The target is a bacterial glutamate 5-kinase, the enzyme that starts proline biosynthesis from glutamate. The site combines an arginine-rich N-terminal stretch, a helix bearing a tryptophan, and nearby strands and loops.

Target sequence, possibly a single domain: MPRRLRLKNRKRWIFGAPPAGEITVDEGATAAILERGSSLLPKGIKSVTGNFSRGEVIRICNLEGRDIAHGVSRYNSDALRRIAGHHSQEIDAILGYEYGPVAVHRDDMITR

Starting nanobody: QVQLQESGGGLVQAGGSLRLSCAKSGRTSSILAVGWFRQAPGKEREFVAAIWRYSGSTNYADSVKGRFTILRDKGMNTAYLQMNSLEPEDTAVYYCAAHVLVGDNDGTYFFWGQGTQVTVSS

A model of the two together, with the target as the first chain:
């Protein structure tokens, strides 16, 4: 059966990988991530840099370019560009498929 | 689900070497990273090494840097831990682990196997 890995061991895995790309998020998403420990939703995404697959580690930056978190992307970079700024309910209509409502799940995110 | 089978453990003298193998089966395409943890008697399971699927980046616990090397095939079907310059403090059950993206609404999961005993005698 799968088990949740303790936080320090997740930090070793996530921060140990060089980011494959970067997601820039708006002020609301920044506050949600840093203050409330929330998942990153597509509507909070302003831009996506780099080319990466679903499941790769990416850097999350605020509007000033400051690295605020690293996390595992639930969508590839092209998909993220298409759904950026949209509500999660729109994902299937935009992409023709859905891998759930978040771009980066809170459990796969390590804030800085 | 992902299933993991470790092999290669045993008894070795201090200063010796062993290579552990981890064979993976099941939904292996969802694996993001593979790694090794170990647990000595009376201690918590601790991180040893990991290798990330896409980048090939590696990460090691400080206590094994320079002595242990994690390797994998391109498909992540088999991962290896080459352990050199073994010390009695390396004695533990070694577990292969996989960091996996499975559910649409959940975070990632870890799976690990039954473990393989490594005993380093002085």
């Amino acid at each position: 059966m799968p088990r949740r890995l303790r936080l320090k061991n997740r930090k070793r895995w996530i921060f140990g990988a060089p980011p494959a790309g970067e997601i820039t998020v708006d002020e609301g998403a920044t506050a949600a991530i840093l203050e409330r420990g929330s998942s990153l939703l597509p509507k909070g995404i302003k831009s996506v840099t780099g080319n990466f697959s679903r499941g790769e580690v990416i850097r999350i930056c605020n509007l000033e370019g400051r690295d605020i978190a690293h996390g595992v992307s639930r969508y590839n970079s092209d998909a993220l560009r298409r759904i950026a700024g949209h509500h999660s309910q729109e994902i299937d209509a935009i992409l023709g498929y859905e891998y759930g409502p978040v771009a980066v799940h809170r459990d796969d995110m390590i804030t800085r | 689900q992902v299933q993991l089978q470790e092999s290669g453990g045993g008894l070795v003298q201090a200063g010796g070497s062993l290579r552990l193998s981890c064979a993976k089966s099941g939904r292996t395409s969802s694996i993001l990273a593979v790694g090794w943890f170990r647990q000595a008697p009376g201690k918590e399971r601790e991180f040893v090494a990991a290798i990330w699927r896409y980048s090939g980046s590696t990460n090691y616990a400080d206590s094994v840097k320079g002595r242990f090397t994690i390797l994998r095939d391109k498909g992540m079907n088999t991962a290896y831990l080459q352990m050199n310059s073994l010390e009695p403090e390396d004695t533990a059950v070694y577990y292969c682990a996989a960091h996996v993206l499975v559910g649409d609404n959940d975070g990632t999961y870890f799976f690990w196997g039954q473990g393989t005993q490594v005993t380093v005698s002085s």

All structures and binding effects here were computed, not measured. Numbering runs sequentially along each chain rather than by an antibody scheme, and residues belong to the nanobody unless marked as the target's.

## Candidate 1: S55N/T108K

S55 in CDR2 had no steady partner, while T108 in CDR3 hydrogen-bonded to target D108. The pair was predicted to be very harmful, and no reliable binding mode emerged. Lysine may fit poorly in threonine's place near so many target arginines.

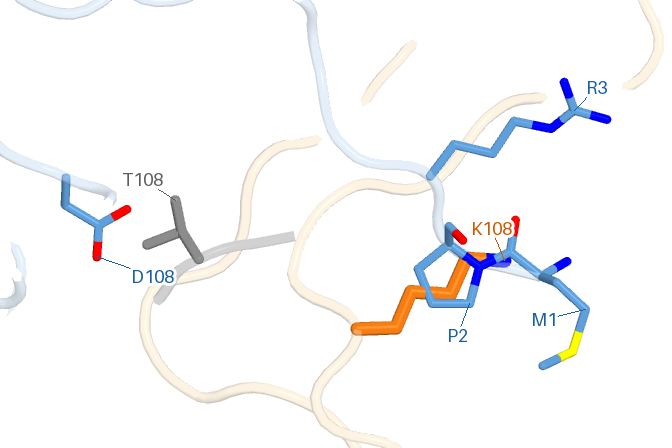
T108K overlaid on the earlier pose, with the old side chain gray, the new one orange, and target M1, P2, R3 and D108 blue. In every panel, a dashed line is a polar contact in that particular model; the description keeps to bonds found in a majority of the models.

## Candidate 2: D106T/F110P

In CDR3, the D106 backbone bonded to target R74, while F110 lay against target L5 and W13 and paired backbones with target R3. Changing both was predicted to be severely harmful, leaving the pose uncertain. Proline lacks an amide hydrogen and an aromatic ring, so it could undermine both roles of F110.

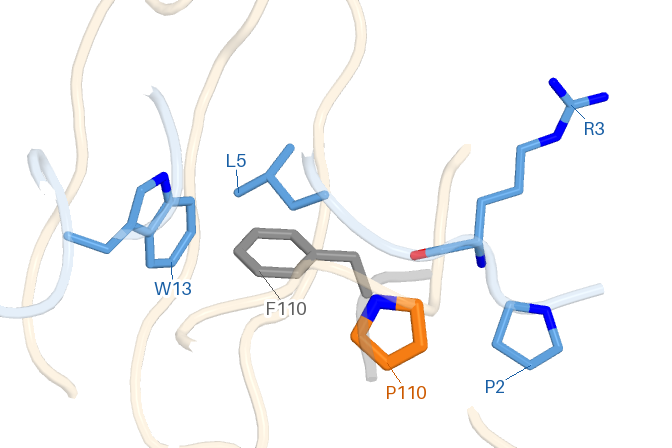
F110P overlaid on the earlier pose, near target R3, L5 and W13.

## Candidate 3: L32I/G35T

In CDR1, L32 touched target G55, and G35 grazed target W13. These mutations were predicted to be harmful. With no dependable pose, the cause stayed unclear.

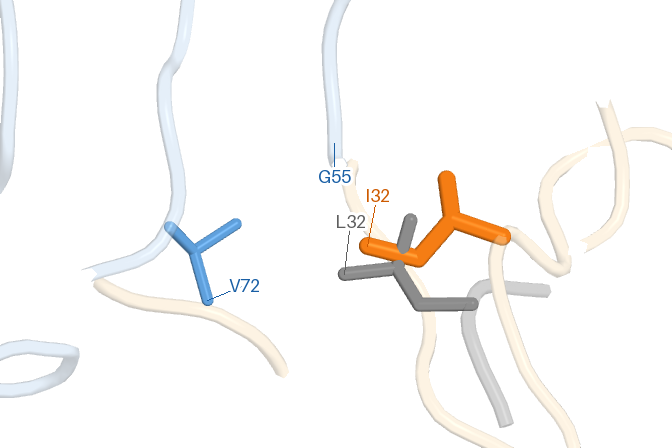
L32I beside target G55 and V72.

## Candidate 4: S57F/L101S

S57 in CDR2 rested on target P18, and L101 in CDR3 on target R54 and R74. The predicted effect was harmful, and the nanobody could not be placed confidently. Serine may be too short to cover the arginines' hydrocarbon stems.

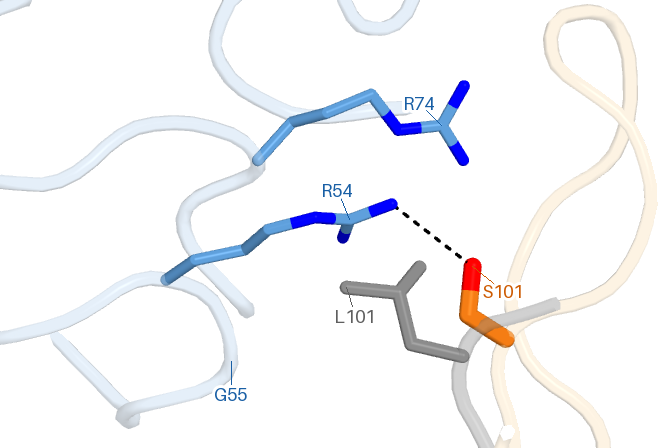
L101S with target R54, G55 and R74.

## Candidate 5: H99L

H99 in CDR3 sat against target W13. Leucine was predicted to be harmless but no improvement, so the starting design stayed. It touched the same tryptophan, suggesting that histidine's polarity was dispensable.

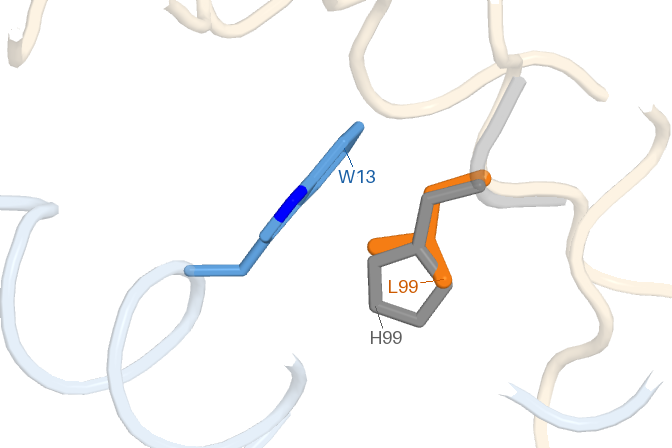
H99L next to target W13.

## Candidate 6: L32V/H99L

L32 and H99 contacted target G55 and W13, respectively. Together the mutations were predicted to be helpful, making this the best design so far. V32 kept its contact, L99 only brushed target R10 and W13, and the V102 backbone gained hydrogen bonds to target R54 and R74 as G103 lost its bond to the latter. Since H99L alone was neutral, the smaller valine probably let CDR3 resettle, perhaps in concert with L99.

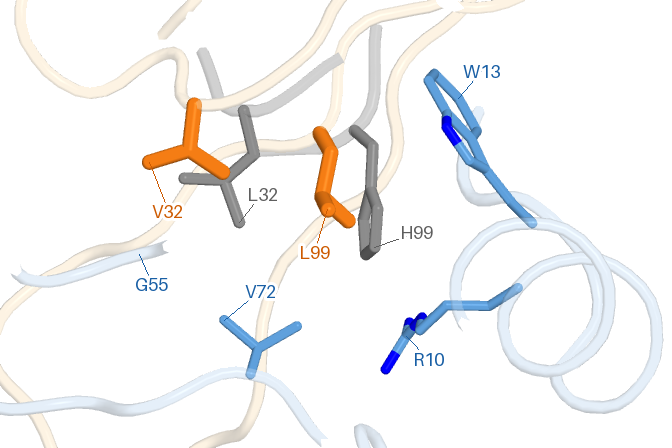
L32V and H99L with target R10, W13, G55 and V72.

## Candidate 7: N105D

N105 in CDR3 touched target P101 and bonded through its backbone to target H105. Aspartate was predicted to be harmful. It lost both contacts and barely reached target R74, whose bond with D106 also disappeared. The added charge may have shifted the loop.

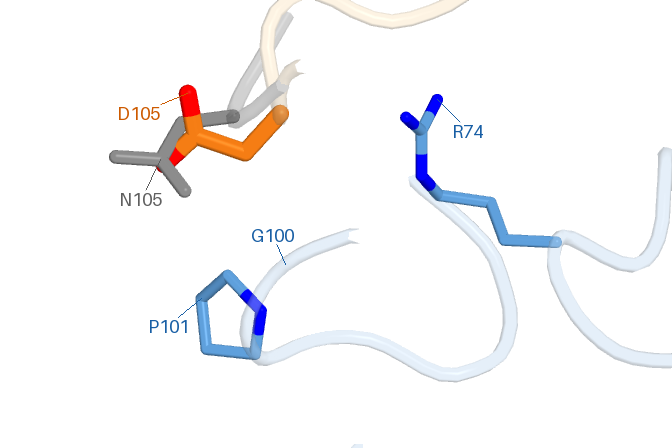
N105D near target R74, G100 and P101.

## Candidate 8: D106E

D106 made a backbone hydrogen bond to target R74. Lengthening it was predicted to be harmless, without benefit, and was not kept. Glutamate formed a salt bridge with target R4 instead, apparently an even trade.

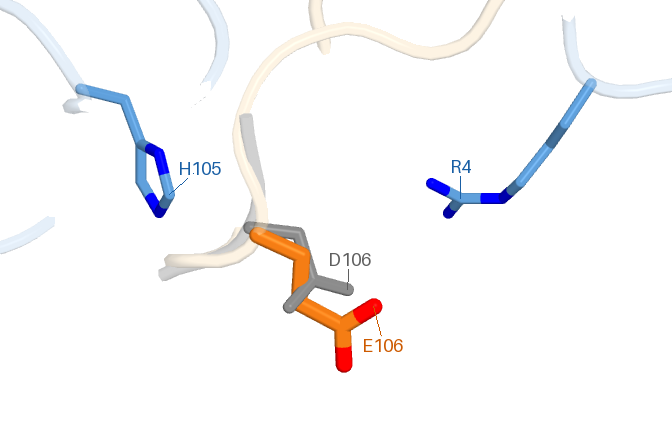
D106E with target R4 and H105.

## Candidate 9: A33S

A33 in CDR1 lay against target W13. Serine, predicted to be helpful, was carried forward. It retained the contact and added a hydrogen bond to that tryptophan, while W52 gained contacts with target I14 and V72. A small hydroxyl likely supplied a polar partner without crowding the ring.

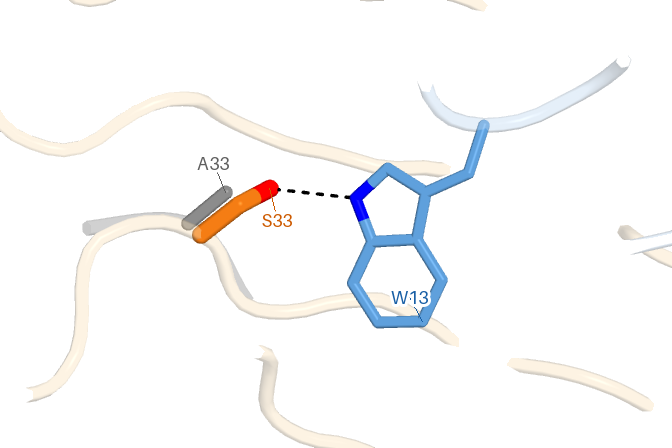
A33S beside target W13.

## Candidate 10: W52H/L99V

W52 in CDR2 spanned target W13, I14, A17, V57 and V72, and L99 also met target W13. Shrinking both was predicted to be very harmful. No convincing pose remained, plausibly because the smaller residues could not cover this hydrophobic patch.

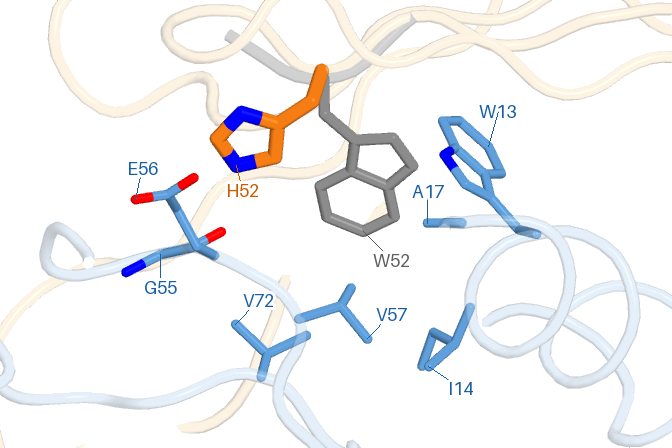
W52H overlaid on the earlier pose, among target W13, I14, A17, V57 and V72.

## Candidate 11: L99G/L101Y

L99 touched target W13, and L101 target R54. The prediction was strongly harmful. Tyrosine reached target R54 and R74 and bonded to the target S73 backbone, but glycine made no steady contact and V102 lost its backbone bonds. CDR3 may have been loosened by glycine or displaced by tyrosine.

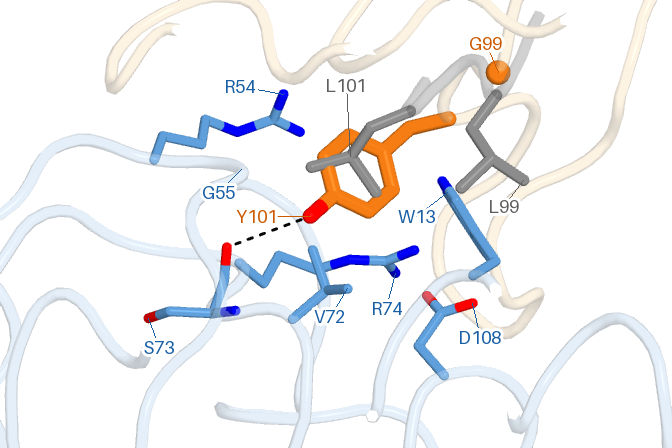
L99G and L101Y with target W13, R54, S73 and R74.

## Candidate 12: S57F/N59D

In CDR2, S57 touched target P18, while N59 met target G16 and bonded to the target R12 backbone. This pair was predicted to be helpful and joined the best design so far. F57 covered target A17 and P18, and D59 formed a salt bridge with target R12. Either nonpolar coverage or charge pairing could explain the gain, which also cast suspicion on L101S in candidate 4.

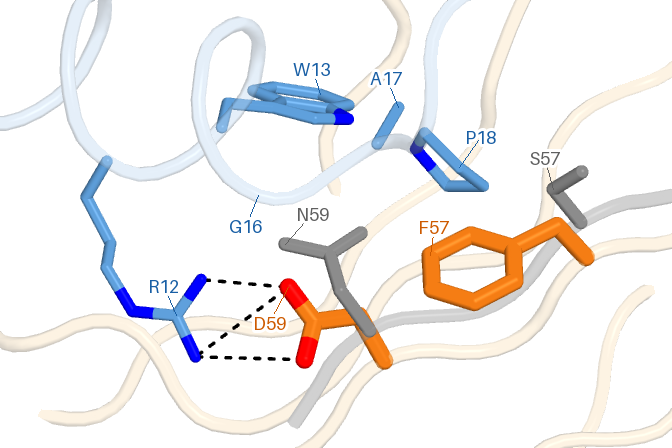
S57F and N59D with target R12, G16, A17 and P18.

## Candidate 13: G35Y/F110S

G35 skimmed target W13, while F110 engaged target R3, L5 and W13. The combination was predicted to be highly harmful. Y35 met the tryptophan and S110 bonded to the target L5 backbone, but F110's contacts vanished and S33 lost hold of target W13. A ring at 35 may have intruded more than it compensated.

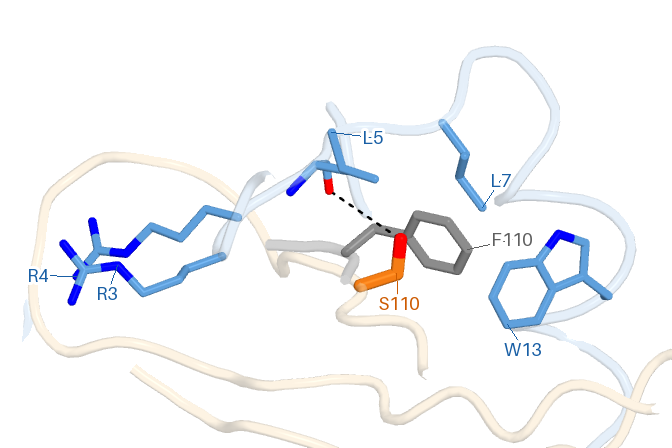
F110S near target R3, L5 and W13.

## Candidate 14: F57S/L101P

F57 covered target A17 and P18, and L101 leaned on target R54 and R74. Replacing them was predicted to be very harmful. Serine kept only target P18, proline touched target G55 instead of the arginines, and T108 lost contacts. Reduced coverage and a constrained CDR3 may both have contributed.

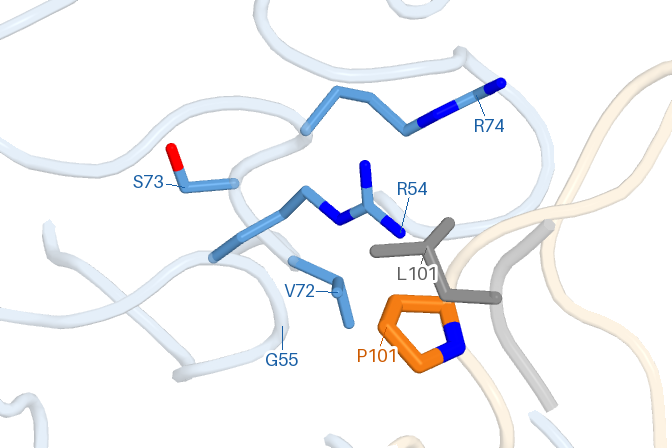
L101P with target R54, G55 and R74.

## Candidate 15: F110W

F110 nestled against target L5 and W13, its backbone bonded to target R3. The larger ring was predicted to be harmful. It additionally reached target R10 and I14, but the backbone bond was lost, as was T108's bond to target R10. Extra bulk seemingly cost more than it gained.

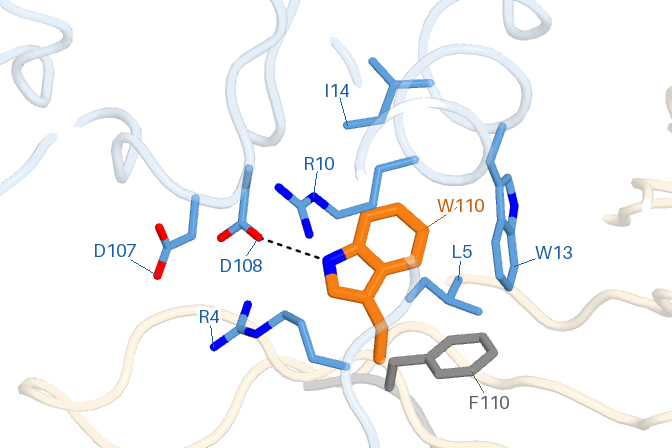
F110W among target L5, R10, W13 and I14.

## Candidate 16: Y54L/L101N

Y54 in CDR2 lay on target S53 and E56, and L101 on target R54 and R74. The modelled effect was severely harmful. L54 kept only target E56, N101 swapped its packing for a hydrogen bond to target R74, and other CDR3 contacts fell away. A polar residue at 101 may support the loop poorly.

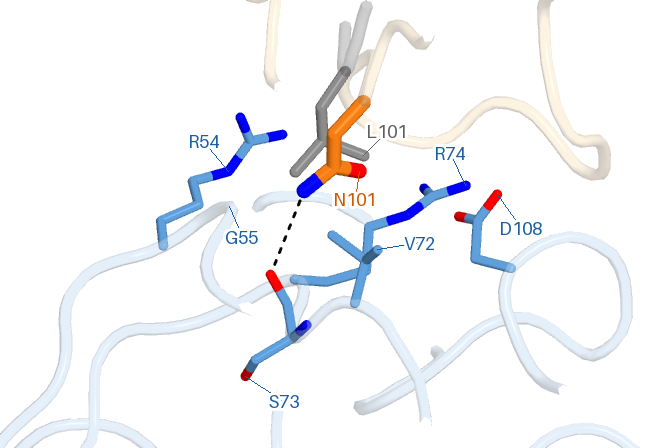
L101N near target R54, S73 and R74.

## Candidate 17: Y54N/D104T

Y54 contacted target S53 and E56, while D104 in CDR3 now only grazed target R74, Y99 and G100. Predicted to be harmless but no better, the pair was not retained. N54 preserved both contacts and the T104 backbone bonded to target R74, suggesting that 54 need not be aromatic.

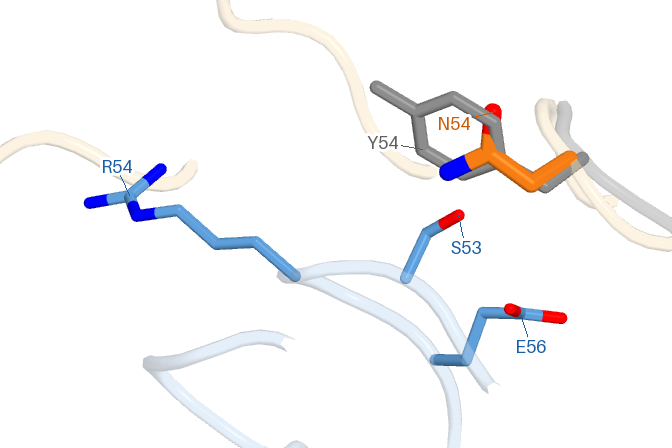
Y54N beside target S53, R54 and E56.

## Candidate 18: V32L/L101P

V32 touched target G55, and L101 target R54 and R74. These mutations were predicted to be very harmful. L32 kept its contact, but proline lost target R74. Undoing the earlier valine gain and restricting CDR3 could each have mattered.

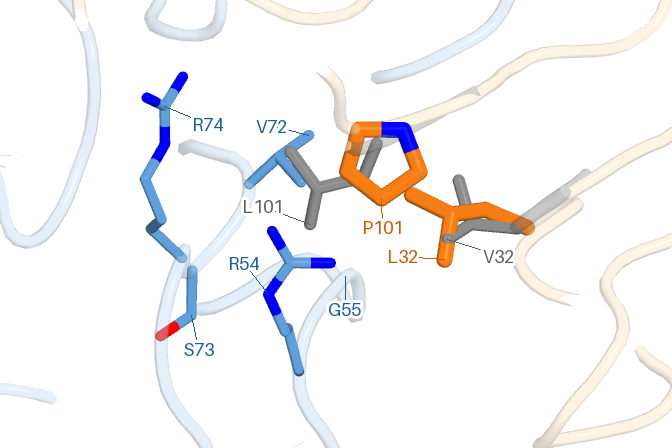
V32L and L101P with target R54, G55 and R74.

## Candidate 19: Y54W/D59L

Y54 rested on target S53 and E56, and D59 paired with target R12. The change was predicted to be harmful. W54 kept the same partners, whereas L59 touched target G16, and both the salt bridge and Y60's backbone bond to target R12 disappeared. The lost charge seemed the likelier cause.

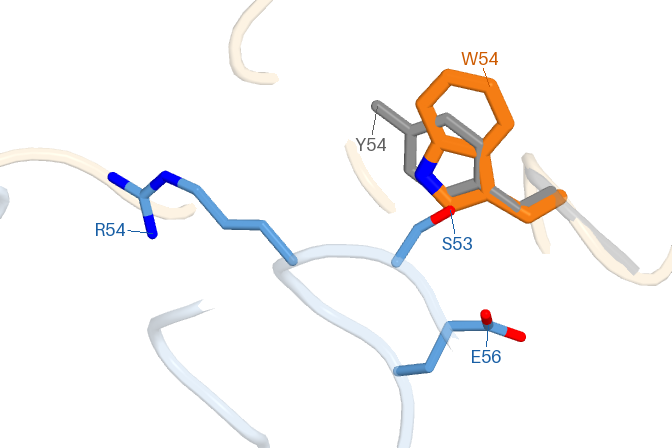
Y54W beside target S53, R54 and E56.

## The final design and what this target wants

Candidate 12 was the overall best, carrying L32V/A33S/S57F/N59D/H99L. It was predicted to bind far better than the start, with moderate confidence in the modelled interface.

Final sequence: QVQLQESGGGLVQAGGSLRLSCAKSGRTSSIVSVGWFRQAPGKEREFVAAIWRYSGFTDYADSVKGRFTILRDKGMNTAYLQMNSLEPEDTAVYYCAALVLVGDNDGTYFFWGQGTQVTVSS

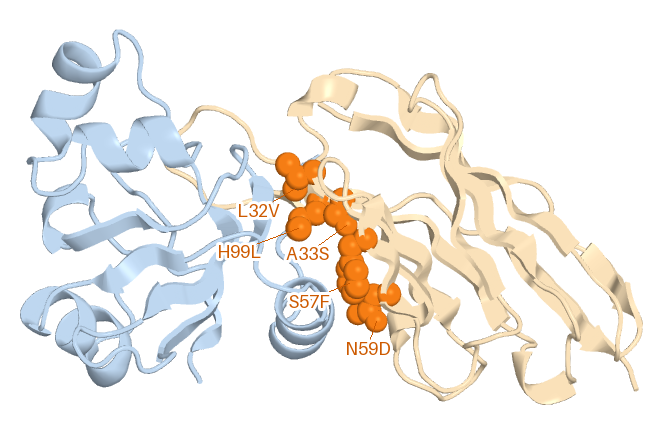
The final complex, with the target pale blue, the nanobody pale orange and mutated side chains as orange spheres.

The predictions favored a mostly hydrophobic cradle for target W13, including F37, W52, L99 and F110, with a small hydrogen-bonding serine at 33. Around it, they favored compact valine at 32, leucine at 101 against target R54 and R74, and an aromatic residue at 57 over target A17 and P18 together with an acid at 59 facing target R12. They also favored keeping N105 and T108, which hydrogen-bonded CDR3 to the target.

Positions 54, 104 and 106 tolerated some change. The predictions disfavored N105D and F110W on their own and, within pairs, shrinking W52 or F110, enlarging G35, and every replacement tried for L101. On this basic surface, added charge or bulk appeared useful only where it met a partner without disturbing neighboring hydrogen bonds.